Mutating an antibody Fv against a bacterial acylphosphatase

A single tryptophan stood out in the largely helical site on this bacterial acylphosphatase, among aliphatic, polar and charged neighbours. The binder was an antibody Fv.

Target sequence: MITRFRLHIQGKVQGVFYRKSAQIHALSLNLKGWVRNLPDGSVEAEIEGDPEACQAMIQWCRQGPPMAQIRDVAVEEIPVCGDTQFIVRK

Starting design: VH: EVQLQQSGPELVKPGASVKISCKASGYTFTSFKINWMKQSPEKSLEWIGEINTGSGSTTDNQKFKAKATLTVDKSSSTAYMQLKSLTSEDSAVYYCARLPHFYWGQGTSVTVSS VL: DIVLTQSPASLAVSLGQRATISCRASESLTIEGVNLVQWYQQKPGQPPKVLIYAGSYLRSGVPARFSGSGSGTDFSLNIHPVEEDDIAMYFCQQSIKKPTTFGGGTKLEIK

This is the structural model for those sequences.
Amino acid sequence: MITRFRLHIQGKVQGVFYRKSAQIHALSLNLKGWVRNLPDGSVEAEIEGDPEACQAMIQWCRQGPPMAQIRDVAVEEIPVCGDTQFIVRK
Amino acid sequence: EVQLQQSGPELVKPGASVKISCKASGYTFTSFKINWMKQSPEKSLEWIGEINTGSGSTTDNQKFKAKATLTVDKSSSTAYMQLKSLTSEDSAVYYCARLPHFYWGQGTSVTVSS
Amino acid sequence: DIVLTQSPASLAVSLGQRATISCRASESLTIEGVNLVQWYQQKPGQPPKVLIYAGSYLRSGVPARFSGSGSGTDFSLNIHPVEEDDIAMYFCQQSIKKPTTFGGGTKLEIK
């Protein structure tokens, strides 16, 4: 069984290596999808893979890398789309 | 419920070969690599290698490259490890595990005796 | 290969007290703020069970009395308070480089 989630991460989350750290963590969990910065200073991600691995990634996103300050992580389950990589996206 | 069910214990003579199976259920077999580990009584766990279950390609620990051969059968959702030219040093419990290492098989005991 | 050295090799702790297990690596296990280190519990006759991934993140269903910390080359597993169910072997594992390697293990007993 494979699940997919959209995440909207708010706080001090840009300029703190959030996207690169997220990519490394997602790859260590064998997750696919992407992460990007939004113009309003937030970060958006989509993660796809094993349900337990997705939950682990969501928990990581609530903490982030050391310099990040997370105010909120909104989570929405969405349809699987079959990504084969996890990329940092513009 | 992800499960990895391994084949039963093996008691074999030196010089023989053994093929251990690891049958996967509860998920899409080709979406996750299978890793193999060796655990002998006096030693820590050692990583033998992993197999991409979709392509059949492997990444092997050089220490085990001449000893172990990893294969898959997609139609039965089963990974295999063949150990050849067995010696007493090969007596151990062998595990398969799905990456990430959240799901382990129950282990297969191999005993090599003269 | 990256060598992981666990200490102590065995540890006897009274019920309700703290157990601390150290894992030291021959090279850094941290890349871009991510610790590629797992902790496992193994009881006799059973496969290893992951308790903590990425240095400090508890697997779902693992009691909060387990915690992991550290970065770089120095990592720790803490169990507080220790309960009878915690009698087991404990291993650290690095996943930053292949071949992935394991610590030699720590046996936890109740005094």

Every structure and outcome here came from computation, not experiment. Numbering runs sequentially along each chain; binder residues are marked heavy or light, and unmarked residues belong to the target. Each mutant was made from and compared with the template, the best design so far.

1. Light Arg59 to Asp greatly reduced predicted binding. In the template, this CDR-L2 arginine lay against Glu52 and formed a salt bridge with it. The mutant could not be placed reliably on the target, but the likely cause was the exchange of an attraction for repulsion between two carboxylates.

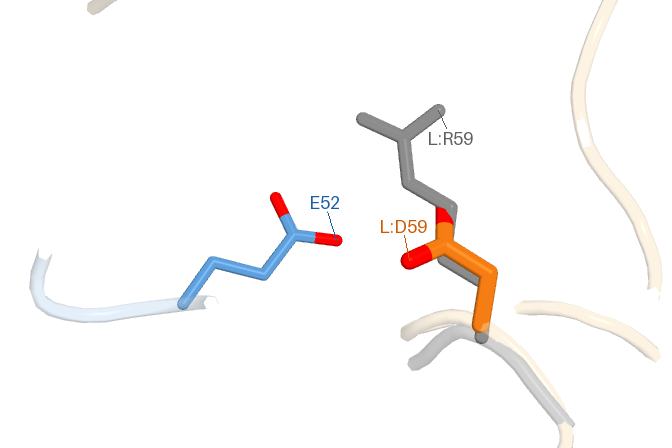
Light Arg59 to Asp, overlaid on the template's pose beside Glu52, with the old side chain gray, the new one orange and target residues blue. Here and below, any dashes link polar atoms that lie close in one sampled model; the text follows the consensus of the predictions, so the two can differ.

2. For heavy Arg98 to Ala with heavy Phe102 to Arg, the prediction was far worse binding. In CDR-H3, the original arginine had paired with Asp50 while the phenyl ring covered Leu29 and Glu52. No dependable pose emerged, and either substitution could have been responsible.

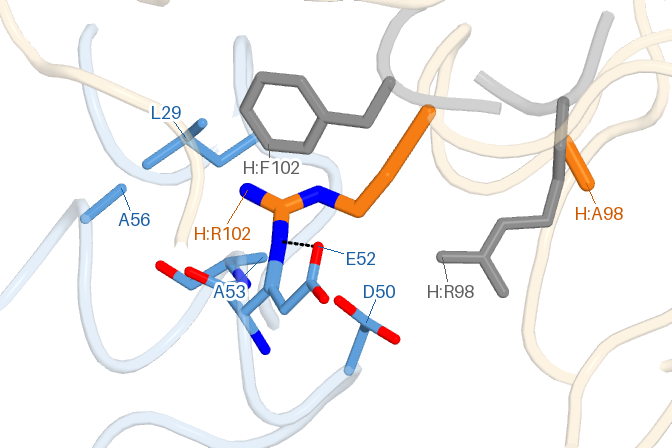
Heavy Arg98 to Ala and heavy Phe102 to Arg, with Leu29, Asp50 and Glu52.

3. Following heavy Gly26 to Met and light Val34 to Thr, the modelled complex showed impaired binding. The CDR-H1 glycine had only grazed Met1, whereas the CDR-L1 valine rested on Ser21 and Ile24. Lost backbone freedom or a hydroxyl in a nonpolar contact might have hurt, but the pose was too uncertain to tell.

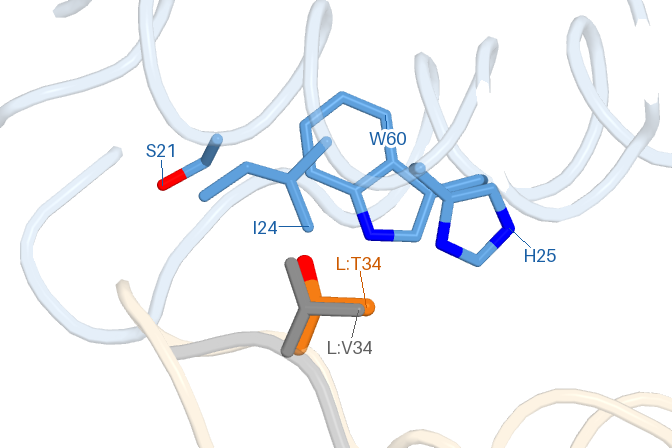
Light Val34 to Thr, with Ser21, Ile24, His25 and Trp60.

4. For predicted binding, heavy Arg98 to Tyr with light Glu32 to Ser was inconsequential. The Asp50 salt bridge disappeared and heavy Phe32 left that residue, but heavy Tyr103 moved its hydrogen bond there from Glu52. In CDR-L1, serine kept the backbone hydrogen bond to Ser21 without glutamate's packing against Lys20 and Ile24. Gains and losses may have cancelled, and the template stayed.

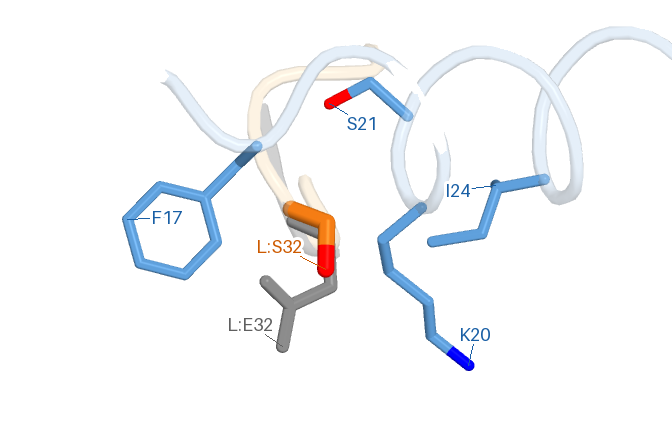
Light Glu32 to Ser, with Lys20, Ser21 and Ile24.

5. The outcome of light Glu32 to Ala was a predicted gain in binding. Alanine gave up contact with Lys20 and Ile24 but preserved the backbone bond to Ser21, while light Leu36 reached Ile24 and heavy Phe32 reached Ile2. A small, neutral side chain perhaps let the surfaces settle together. This mutant became the template.

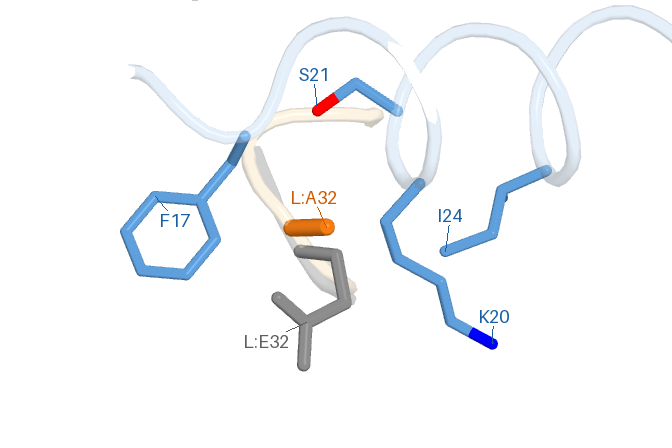
Light Glu32 to Ala, with Lys20, Ser21 and Ile24.

6. With heavy Phe32 to Tyr and light Arg59 to Gly, the binder was expected to grip far more loosely. In CDR-H1, tyrosine traded packing against Ile2 and Asp50 for a hydrogen bond to the Asp50 backbone. Glycine abandoned the Glu52 salt bridge, the likelier cause given mutant 1.

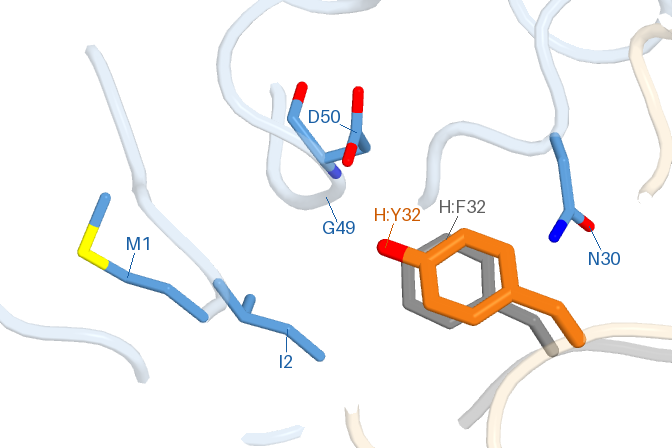
Heavy Phe32 to Tyr, with Ile2, Asn30 and Asp50.

7. Light Ile31 to Leu with light Tyr57 to Phe improved computed binding. Leucine maintained the CDR-L1 contact with Ile24. In CDR-L2, phenylalanine lost the hydrogen bond to Gln63 but lay against Gln59 as well as Trp60 and Gln63, suggesting that the ring mattered more than the hydroxyl. Both mutations were carried forward, their separate effects unknown.

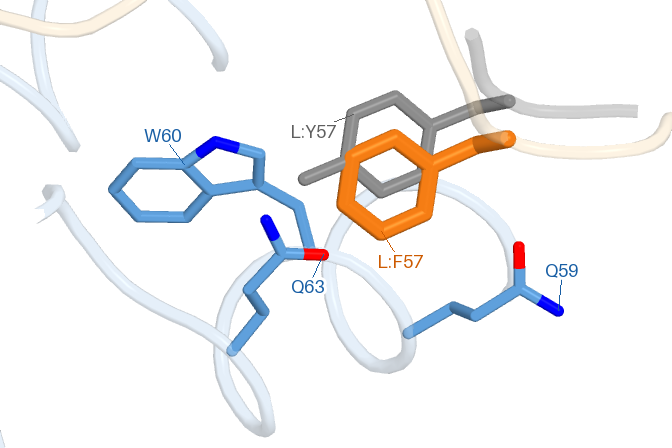
Light Tyr57 to Phe, with Gln59, Trp60 and Gln63.

8. For heavy Phe32 to His with heavy Leu99 to Lys, the prediction was better binding. Histidine left Ile2 and Asp50 to pack against Asn30 and hydrogen-bond with it, and heavy Ser31 added a backbone bond there. In CDR-H3, lysine only brushed Asn30, where leucine had packed. Polar partners plausibly suited this amide, and both mutations entered the template.

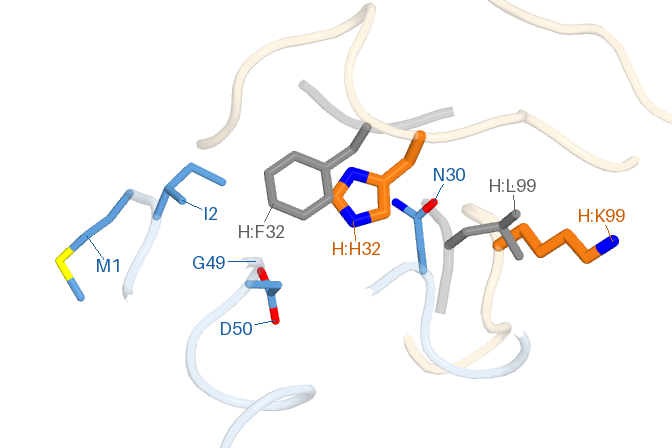
Heavy Phe32 to His and heavy Leu99 to Lys, with Ile2, Asn30 and Asp50.

9. Following heavy Ser31 to Thr and light Val34 to Tyr, the modelled complex showed severely impaired binding. Threonine retained the backbone bond to Asn30. Tyrosine kept valine's contacts with Ile24 and His25, lost Ser21, reached Trp60 and hydrogen-bonded to His25. These contacts did not explain so large a loss, although crowding was possible.

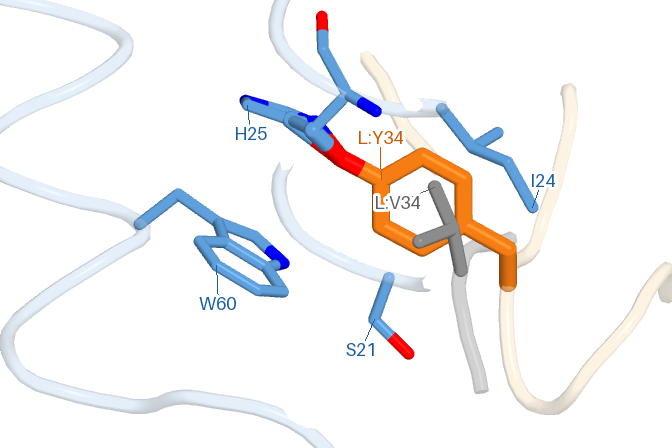
Light Val34 to Tyr, with Ser21, Ile24, His25 and Trp60.

10. For predicted binding, light Leu31 to Val with light Gly33 to Arg made little difference. The shorter valine nearly lost Ile24. Arginine lay across Phe17, Pro65 and Pro66, where glycine had merely skimmed Ser21 and Pro66, and light Ala32 met Lys20. The added packing may have offset the loss; neither mutation was kept.

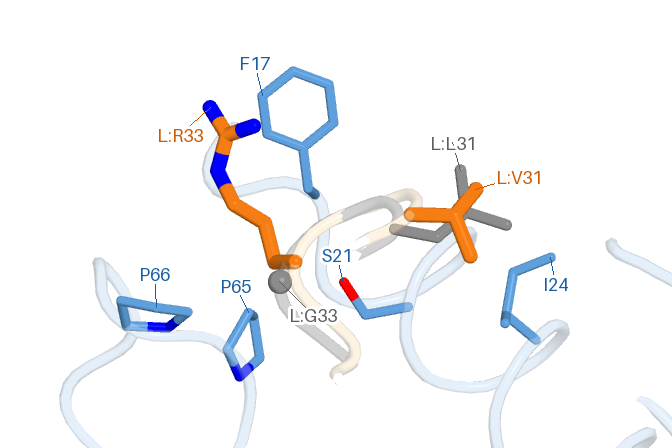
Light Leu31 to Val and light Gly33 to Arg, with Phe17, Ile24, Pro65 and Pro66.

11. The outcome of heavy Pro100 to Thr with light Phe57 to Trp was a large loss of predicted binding. Threonine added Asn30 to the CDR-H3 proline's Leu29 contact, and tryptophan added His25. Despite further gains elsewhere, heavy Ser31 lost its bond to Asn30, heavy His32 its packing there, and light Tyr53 its contact with His25. A looser loop or bulkier ring may have displaced these neighbours.

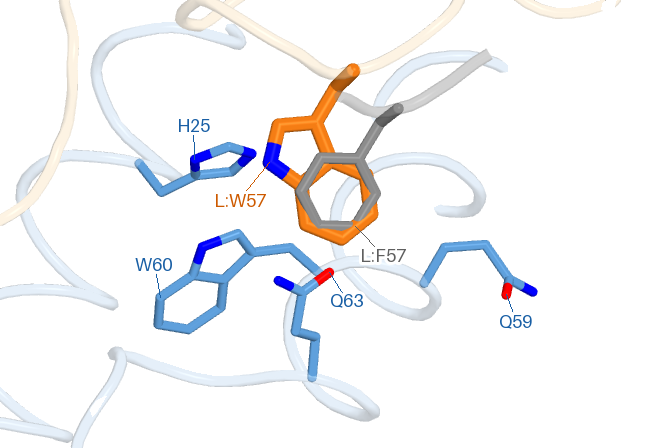
Light Phe57 to Trp, with His25, Gln59, Trp60 and Gln63.

12. With light Ala32 to Glu and light Phe57 to Tyr, both reversions, the binder was expected to grip more loosely. Glutamate recovered Lys20 and Ile24, while tyrosine lost Gln59 without regaining its hydrogen bond to Gln63. The cost of partly burying polar groups may have outweighed the extra packing.

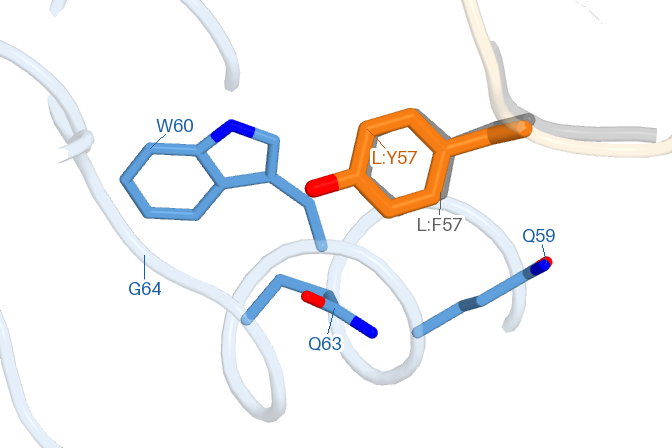
Light Phe57 to Tyr, with Gln59, Trp60 and Gln63.

13. Heavy Lys99 to Phe with light Gly33 to Asn improved computed binding. Two marginal contacts filled out, with phenylalanine against Ser28 and Asn30 and asparagine against Pro65 and Pro66. Light Ala32 gained Lys20, and light Tyr53 gained Leu29 while losing its hydrogen bond to the Ala56 backbone. Broader coverage probably helped, and the pair joined the template.

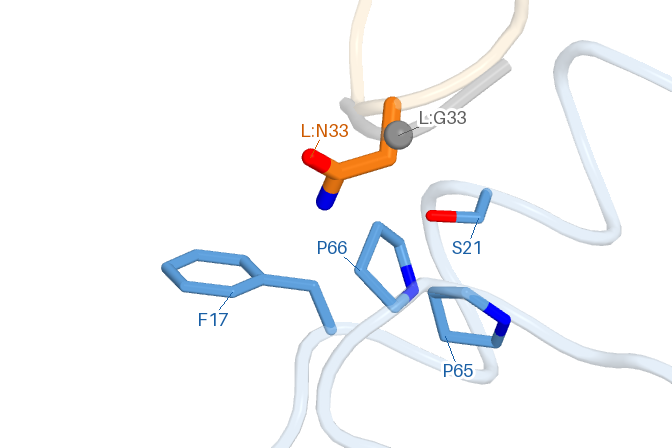
Light Gly33 to Asn, with Phe17, Ser21, Pro65 and Pro66.

14. For heavy Arg98 to Gln, the prediction was worse binding. Neutral glutamine lost the Asp50 salt bridge and made no lasting contact, although heavy Phe102 gained packing against Leu29. This single mutation suggested that the bridge was useful, and that compensating changes had masked its loss in mutant 4.

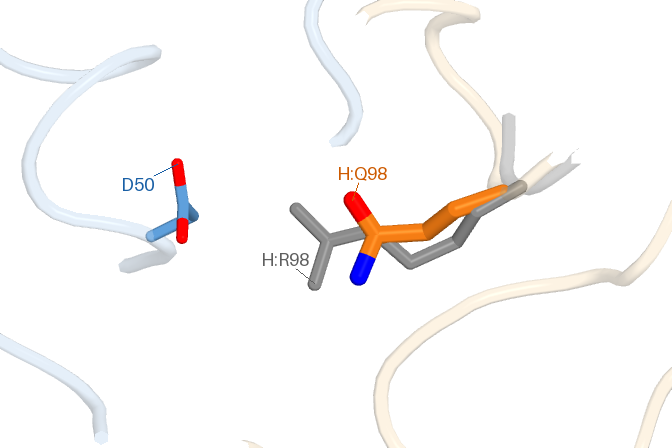
Heavy Arg98 to Gln, with Asp50.

15. Following heavy His32 to Lys and light Val34 to Tyr, predicted binding was severely impaired. Histidine had bonded to Asn30, and valine had fitted against Ser21, Ile24 and His25. No trustworthy pose showed their replacements, but this tyrosine had also accompanied the large loss in mutant 9, making its bulk a suspect.

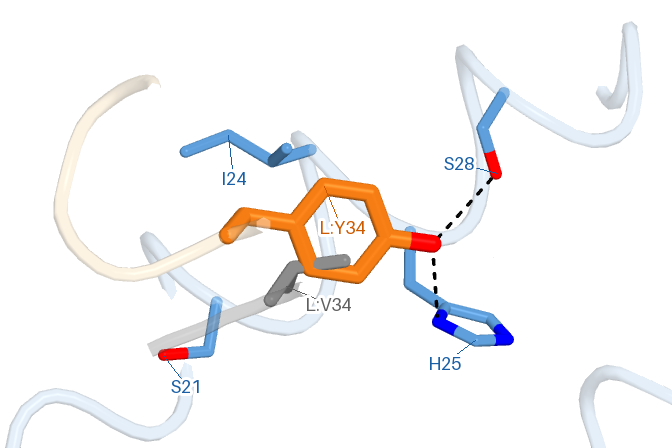
Light Val34 to Tyr, with Ser21, Ile24, His25 and Ser28.

16. For predicted binding, heavy Phe99 to Ser was harmful. Serine scarcely reached Asn30, whereas the ring had covered both Ser28 and Asn30. Light Tyr53 recovered its bond to the Ala56 backbone, apparently too little to replace the aromatic packing.

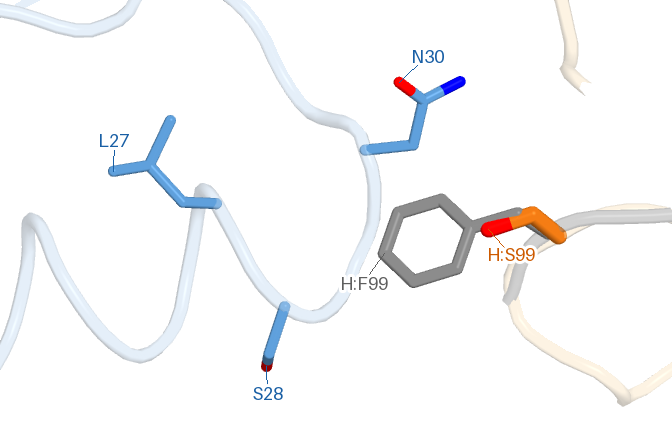
Heavy Phe99 to Ser, with Leu27, Ser28 and Asn30.

17. The outcome of heavy Arg98 to His with light Tyr53 to Glu was a large loss of predicted binding. The mutations removed both the arginine paired with Asp50 and a framework ring lying over His25, Leu29 and Ala56. A carboxylate probably suited that largely nonpolar patch poorly, but the pose was unresolved and the two effects could not be separated.

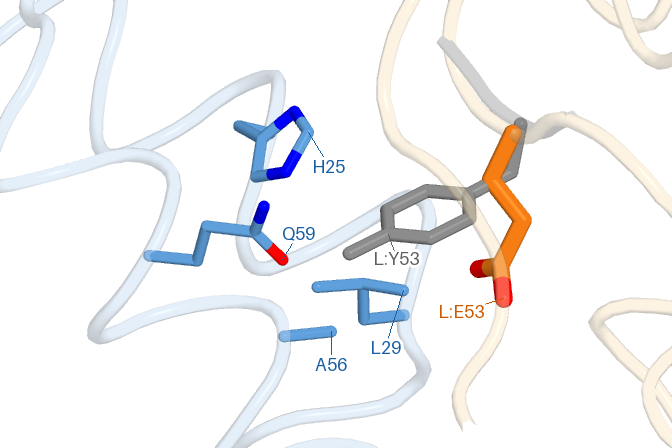
Light Tyr53 to Glu, overlaid on the template's pose, with His25, Leu29 and Ala56.

The best design was mutant 13, predicted to bind far better than the start. It carried heavy Phe32 to His and heavy Leu99 to Phe, with light Ile31 to Leu, light Glu32 to Ala, light Gly33 to Asn and light Tyr57 to Phe.

Final design: VH: EVQLQQSGPELVKPGASVKISCKASGYTFTSHKINWMKQSPEKSLEWIGEINTGSGSTTDNQKFKAKATLTVDKSSSTAYMQLKSLTSEDSAVYYCARFPHFYWGQGTSVTVSS VL: DIVLTQSPASLAVSLGQRATISCRASESLTLANVNLVQWYQQKPGQPPKVLIYAGSFLRSGVPARFSGSGSGTDFSLNIHPVEEDDIAMYFCQQSIKKPTTFGGGTKLEIK

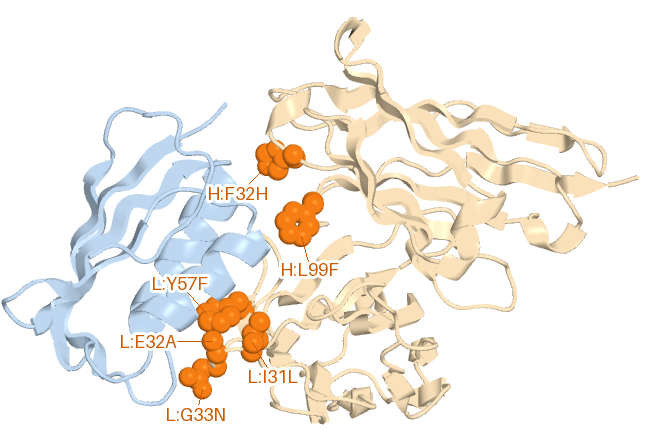
The final complex, with the target pale blue, the binder pale orange and side chains that differ from the start as orange spheres.

The predictions favored positive partners for the site's acids, light Arg59 for Glu52 above all and heavy Arg98 for Asp50. They favored aromatic packing from light Tyr53 over His25, Leu29 and Ala56, light Phe57 beside Trp60, and heavy Phe99 over Ser28 and Asn30. Heavy Ser31 and heavy His32 supplied hydrogen bonds to Asn30, while heavy Pro100 covered Leu29. In CDR-L1, the preferred arrangement was small, neutral light Ala32, aliphatic light Leu31 and light Val34 against Ile24, and light Asn33 beside the two prolines.

The predictions disfavored an acid at light 32 or 59, glutamine at heavy 98 and serine at heavy 99. On the weaker evidence of paired mutations, they also argued against an acid at light 53, tyrosine or threonine at light 34 and tryptophan at light 57.